A glycine in a loop of the target, a helix-turn-helix domain protein from Acidobacteriaceae, leaves its backbone open to a partner. Beside it lies a largely hydrophobic patch on neighbouring helices, and an 81-residue minibinder sits across both. Every structure and every effect on binding here is a computed prediction, presumably a reasonable guess, and none is measured.

Target sequence: MNLSSVGIPSNTNGQDASVNQSYSLPRDISSRFGRRLRELRQSRNLTQLAMAEQFGIDRSFISDVECGRKSISLPTLEVMALGFKLSLSDILRGI

Starting binder: MSEEEEMRELRRVLREAARENGRNYGEVALAFARIMRERGVSEEEAARRWRRFERENAEAFRELSSPGALPVFENFFRLYQ

That glycine is G56. Binder Y25 and G26, at the start of helix 2, hydrogen bond to it backbone to backbone. Binder E27 and L30 follow along the target helix carrying P75, E78, V79 and L82, while binder helix 5 reaches target F55, G56, V79, L82 and K85. All swaps are in the binder, and each mutant is compared with the parent, the best design so far.

## Mutant 1: N24Y, Y25V, V72T

Loop residue N24 rests against target I57, while Y25 and helix 5's V72 both meet target G56. With all three swapped, computed binding goes down sharply. No reliable pose emerges, so the loss cannot be traced to one swap.

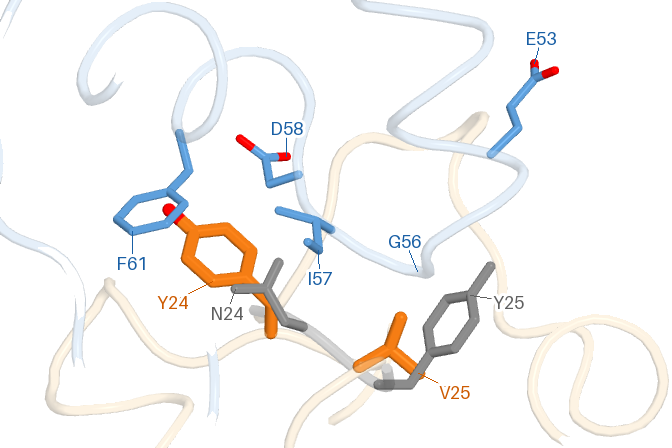
N24Y and Y25V near target G56, I57, D58 and F61, with old side chains gray, new ones orange and target residues blue. Dashes in these pictures mark polar contacts in a single prediction; the discussion ignores those that don't recur across predictions.

## Mutant 2: E27V

In helix 2, E27 lies against target P75 and V79. Computed binding goes up with valine, and this mutant becomes the parent. V27 keeps both partners, while binder N21 gains contact with target K70 and binder G22 forms a backbone hydrogen bond with target D58. A small hydrophobic side chain probably suits these nonpolar neighbours better than a carboxylate, which is costly to take out of water.

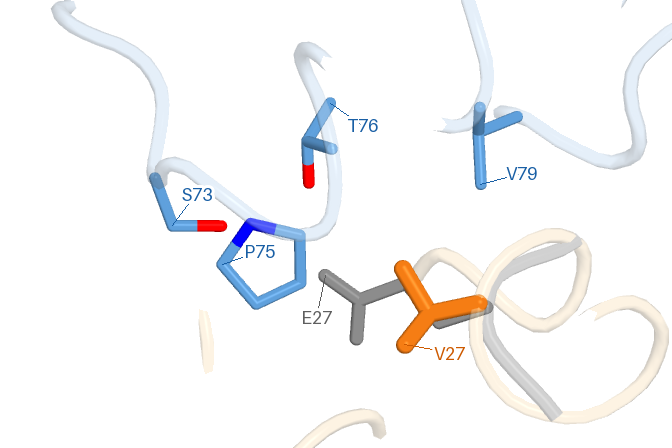
E27V beside target P75, T76 and V79.

## Mutant 3: R23I, V27A, V72I

The parent's loop residue R23 forms a salt bridge with target D58, V27 covers target P75 and V79, and V72 touches target G56. The swaps send computed binding far down, leaving no dependable placement. Losing the charge pair and shrinking residue 27 could both matter, but neither is tested alone.

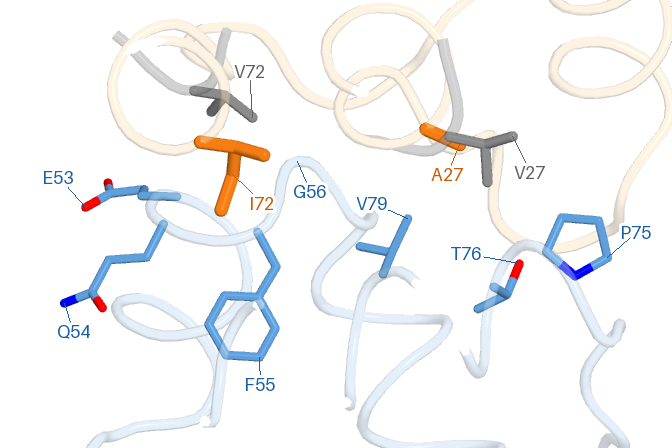
V72I and V27A, with the mutant laid onto the parent's pose, near target F55, G56, P75 and V79.

## Mutant 4: N21Q, G22R, G26P

In the binder loop, N21 contacts target F61 and K70, and G22 bonds to the backbone of target D58. G26 does the same with target G56. Computed binding drops steeply, and the pose is uncertain. Proline lacks the amide hydrogen that a backbone donates, which makes G26P a plausible cause, though the loop swaps may contribute.

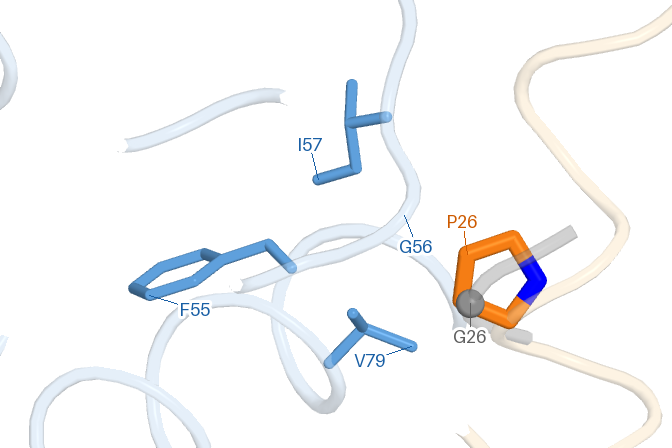
G26P beside target F55, G56 and I57.

## Mutant 5: N75F

N75, on helix 5, only grazes target Q54. Computed binding is essentially unchanged with phenylalanine, and the parent stays. The ring does settle against target Q54, F55 and G83, so added contact need not bring a predicted gain.

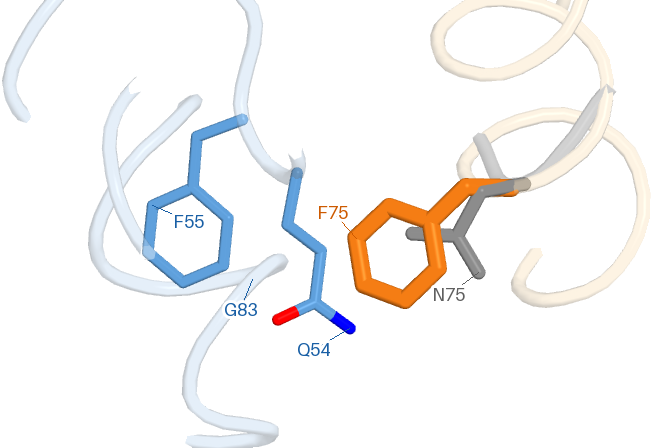
N75F among target Q54, F55 and G83.

## Mutant 6: L30P

L30 extends from helix 2 to target E78 and V79. Proline takes computed binding down. It touches target V79 and L82, and some packing appears elsewhere, but the bond from binder G22 to target D58 disappears, as does the contact of binder L79 with target L82. Proline may strain the helix and unsettle the surrounding fit.

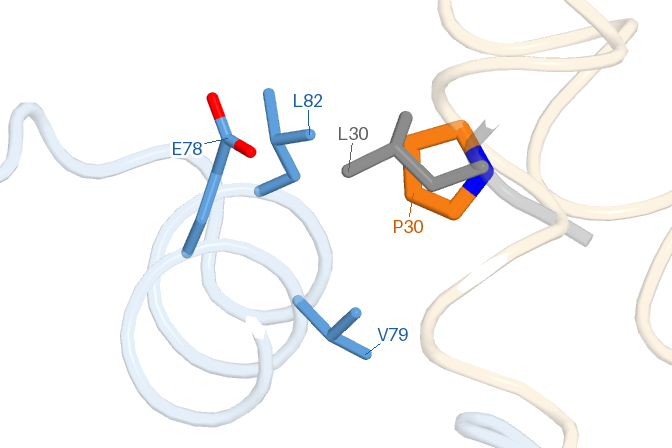
L30P facing target E78, V79 and L82.

## Mutant 7: F76H

F76, on helix 5, sits among target F55, V79 and L82. With histidine there, computed binding goes down. The new ring keeps F55 and L82 but loses V79, and binder R23 gives up its salt bridge to target D58. Histidine is probably too polar for this hydrophobic patch.

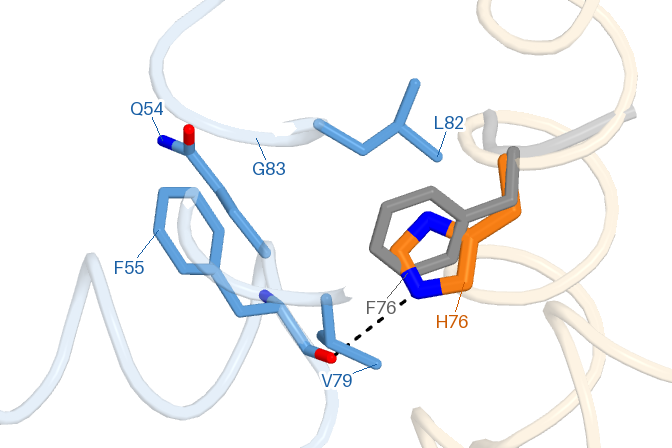
F76H among target F55, V79 and L82.

## Mutant 8: L30F

An aromatic ring replaces the helix 2 leucine that touches target E78 and V79. Computed binding falls. F30 retains target E78 and reaches L82 but no longer meets V79, suggesting that shape matters here as well as hydrophobicity.

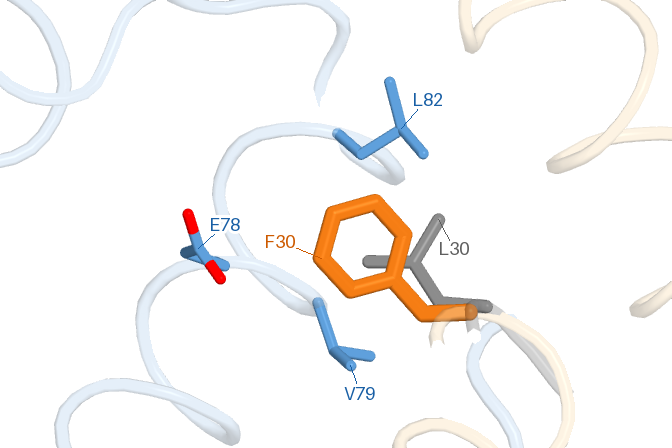
L30F beside target E78, V79 and L82.

## Mutant 9: R23H, Y25W, F76Y

Before the swaps, R23 pairs with target D58, Y25 bonds to target G56, and F76 contacts target F55, V79 and L82. Computed binding goes down, and the binder shifts. H23 has no lasting partner, W25 preserves the G56 contacts, and Y76 keeps only L82. Binder V72 moves onto the hydrophobic patch, while binder N21, G22 and V27 lose contacts. The lost salt bridge and the added hydroxyl are both possible causes.

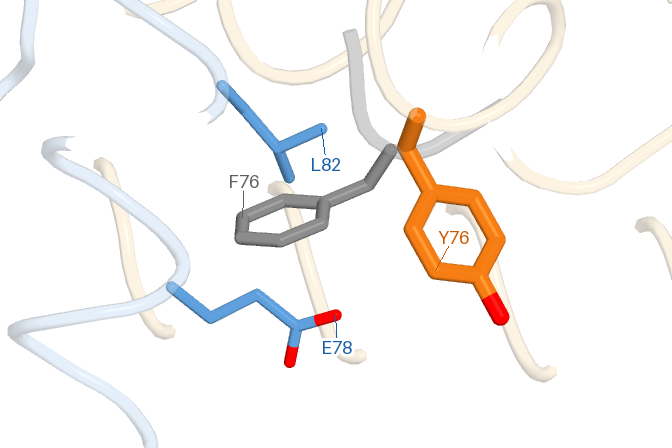
F76Y near target E78 and L82, with the parent laid onto the new pose.

## Mutant 10: N24Y, Y25H, F76V

In this parent, N24 hydrogen bonds to target T76, Y25 lies on target G56, and F76 occupies the hydrophobic patch. The result is a large drop in computed binding, with no trustworthy pose. N24Y also appears in mutant 1, which casts suspicion on a bulky residue there without isolating it.

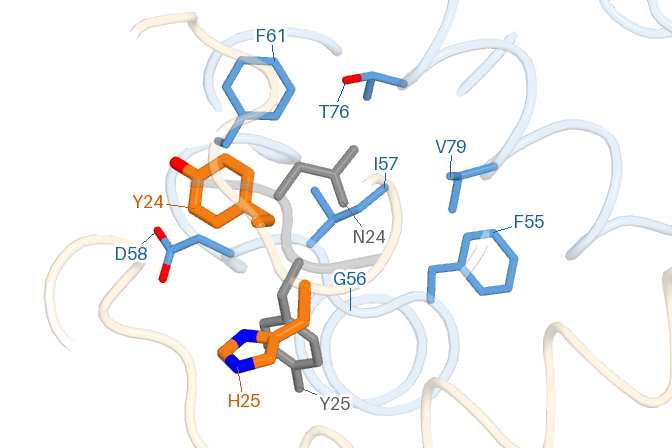
N24Y and Y25H near target G56, I57, D58 and T76.

## Mutant 11: Y25M, G68H, N75F

Y25 packs against target G56 and bonds to its backbone, loop residue G68 has no regular target partner, and N75 brushes target Q54. Together the swaps bring computed binding up, and all three pass into the new parent.

M25 keeps the G56 contacts, as a backbone bond needs no particular side chain. H68 remains off the interface, F75 meets target Q54, F55 and G83, and binder S65 now touches target D58. Since N75F alone makes little difference, the gain presumably involves one or both of the other swaps, perhaps in combination with it.

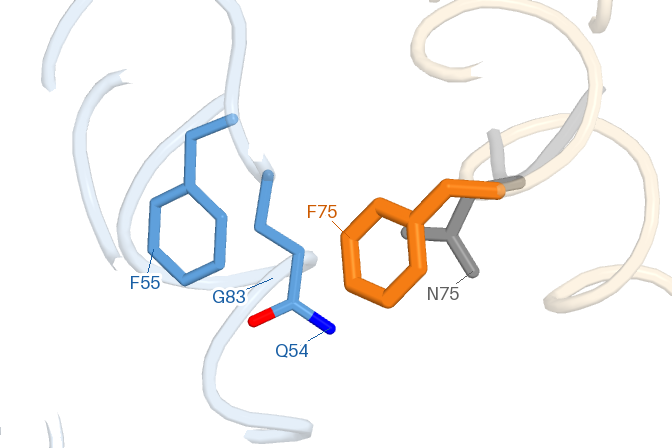
N75F next to target Q54, F55 and G83.

## Mutant 12: G22A, L30Q, F75W

G22 now only skims target D58 and F61. L30 contacts target E78, V79 and L82, and F75 contacts target Q54, F55 and G83. Computed binding goes down a long way, and the binder has no clear placement. A polar glutamine beside hydrophobic residues is one candidate cause; a stiffer loop and an oversized ring are others.

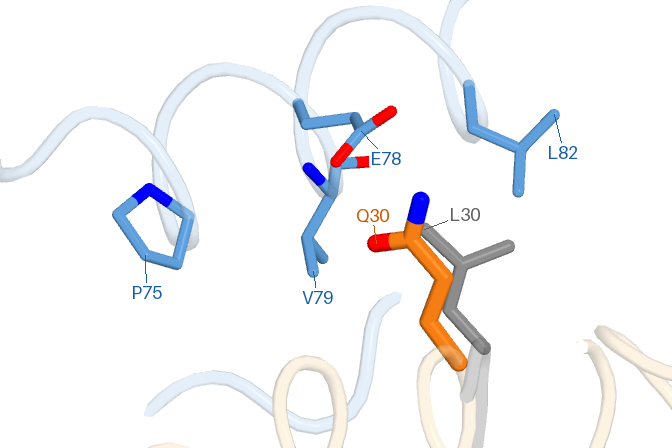
L30Q facing target P75, E78, V79 and L82.

## Mutant 13: N21Y, G22N, F75S

N21 leans on target F61, G22 lightly touches target D58 and F61, and F75 covers target Q54, F55 and G83. Computed binding falls heavily. Y21 lies against target S73 and P75, N22 takes up target F61, and binder N24 gains a bond to the backbone of target D58, but S75 makes no sustained contact. The rearranged loop, the missing ring or both may be responsible.

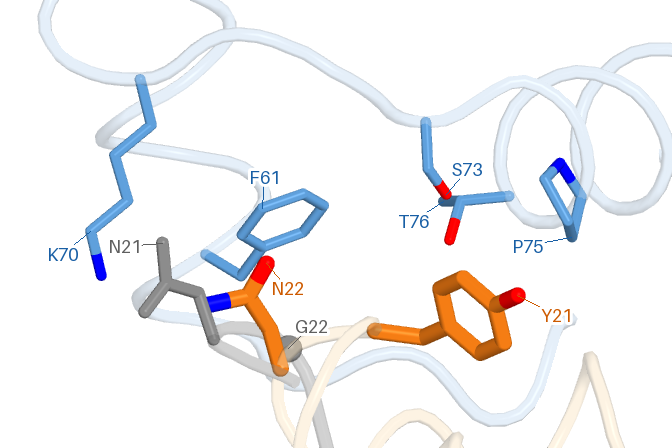
N21Y and G22N near target F61, S73 and P75, with the parent laid onto the new pose.

## Mutant 14: N24F

Loop residue N24 touches target I57 and hydrogen bonds to target T76. This single swap drives computed binding sharply down. F24 contacts target I57, D58, F61 and T76, but its ring cannot make the hydrogen bond. Binder M25 stops packing against target G56, and binder S65 trades packing for a hydrogen bond at target D58. The position seems to need a small polar side chain, consistent with both mutants containing N24Y.

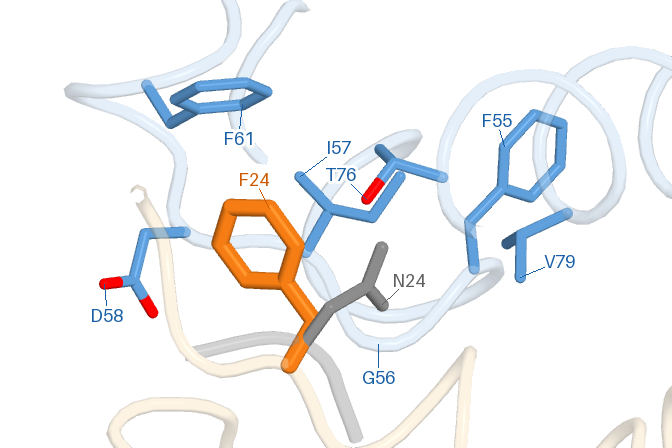
N24F among target I57, D58, F61 and T76.

## Mutant 15: F76Y

A hydroxyl is added to the helix 5 ring that contacts target F55, V79 and L82, this time with no other swap. Computed binding goes down. Y76 hydrogen bonds to the backbones of target F55 and V79 but packs only against F55. The new bonds apparently do not repay the lost hydrophobic contact and the cost of burying a polar group.

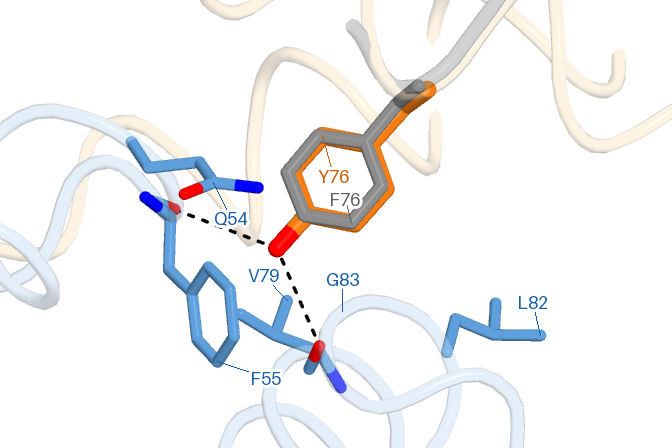
F76Y beside target F55, V79 and L82.

## Mutant 16: L10V, S65D, E74R

Loop residue S65 bonds to the backbone of target G56 and touches target I57 and D58. Neither L10 in helix 1 nor E74 in helix 5 has a steady target partner. Computed binding declines. None of the new residues holds a target contact, although binder V72 gains target F55. Repulsion between binder D65 and target D58 is a reasonable explanation, but the other swaps could affect the fold.

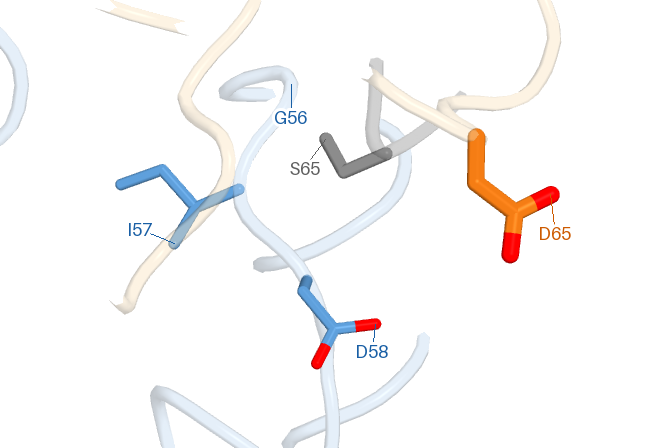
S65D near target G56, I57 and D58.

## Mutant 17: F76L

Leucine replaces the helix 5 phenylalanine lying against target F55, V79 and L82. Computed binding goes up by a wide margin, making this the parent. L76 keeps V79 and L82, while binder V72 picks up F55. Binder N24 adds a bond to the backbone of target D58 and binder V27 reaches target T76, though binder L30 loses target L82.

A smaller, fully nonpolar side chain may let the whole binder seat more closely, without the polarity of histidine or tyrosine. Valine appears only alongside other swaps, so whether it is too short remains open.

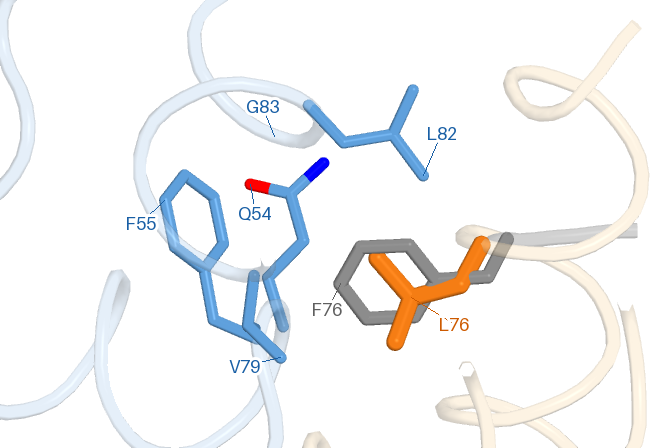
F76L among target F55, V79 and L82.

## Mutant 18: E20I

E20, in the loop before helix 2, makes only glancing contact with target S73. Isoleucine brings computed binding down. It merely brushes target S73 and T76, so it may leave a hydrophobic group exposed, but the contacts do not clearly explain the loss.

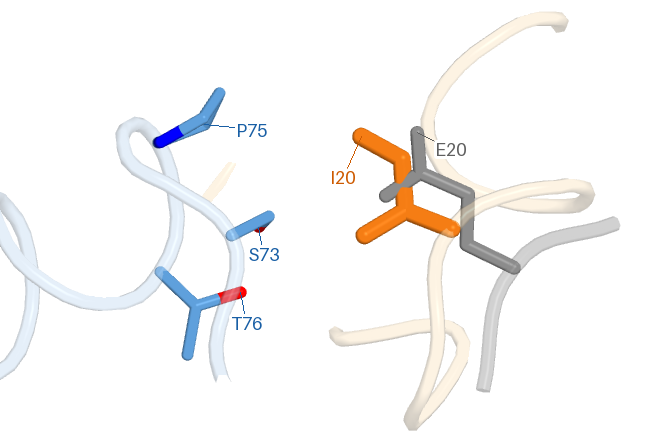
E20I near target S73, P75 and T76.

## The resulting design

The best design is mutant 17, which carries Y25M, E27V, G68H, N75F and F76L. Its computed binding is far above that of the start, and its interface is predicted with confidence.

Final binder: MSEEEEMRELRRVLREAARENGRNMGVVALAFARIMRERGVSEEEAARRWRRFERENAEAFRELSSPHALPVFEFLFRLYQ

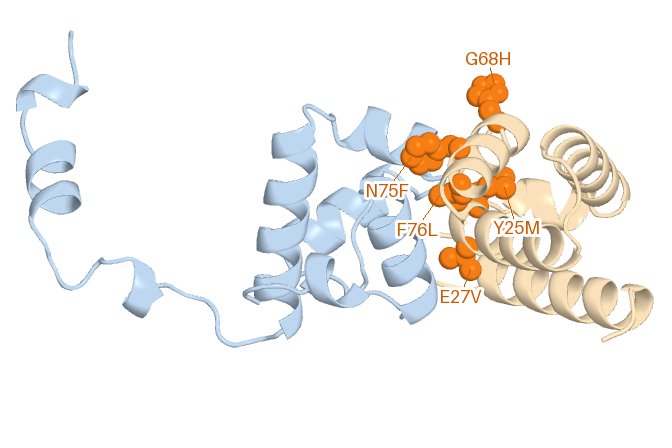
The whole final complex, with the target pale blue, the binder pale orange and side chains that differ from the start as orange spheres.

Around target G56, the predictions favor a close backbone fit. Binder residues 25 and 26 supply the hydrogen bonds, with methionine and glycine in the best design. Position 24 prefers a small polar residue, asparagine, which bonds to target T76 and the backbone of D58. Binder S65 also bonds to that backbone, and binder N21 rests on target F61.

Over the target's helices, they favor moderately sized aliphatic side chains: valine at binder 27 against target P75 and T76, leucine at 30 against target E78 and V79, and especially leucine at 76 against target V79 and L82. Binder V72, F75, L79 and Y80 complete the hydrophobic cover, and binder R34 forms a salt bridge with target E78, though no mutant shows a separate benefit from any of these.

The predictions argue against an aromatic ring at binder 24, proline or phenylalanine at 30, polar rings at 76, glutamate at 27 and isoleucine at 20. Proline at 26 and aspartate at 65 also look unfavorable, with less certainty because each appears only with other swaps.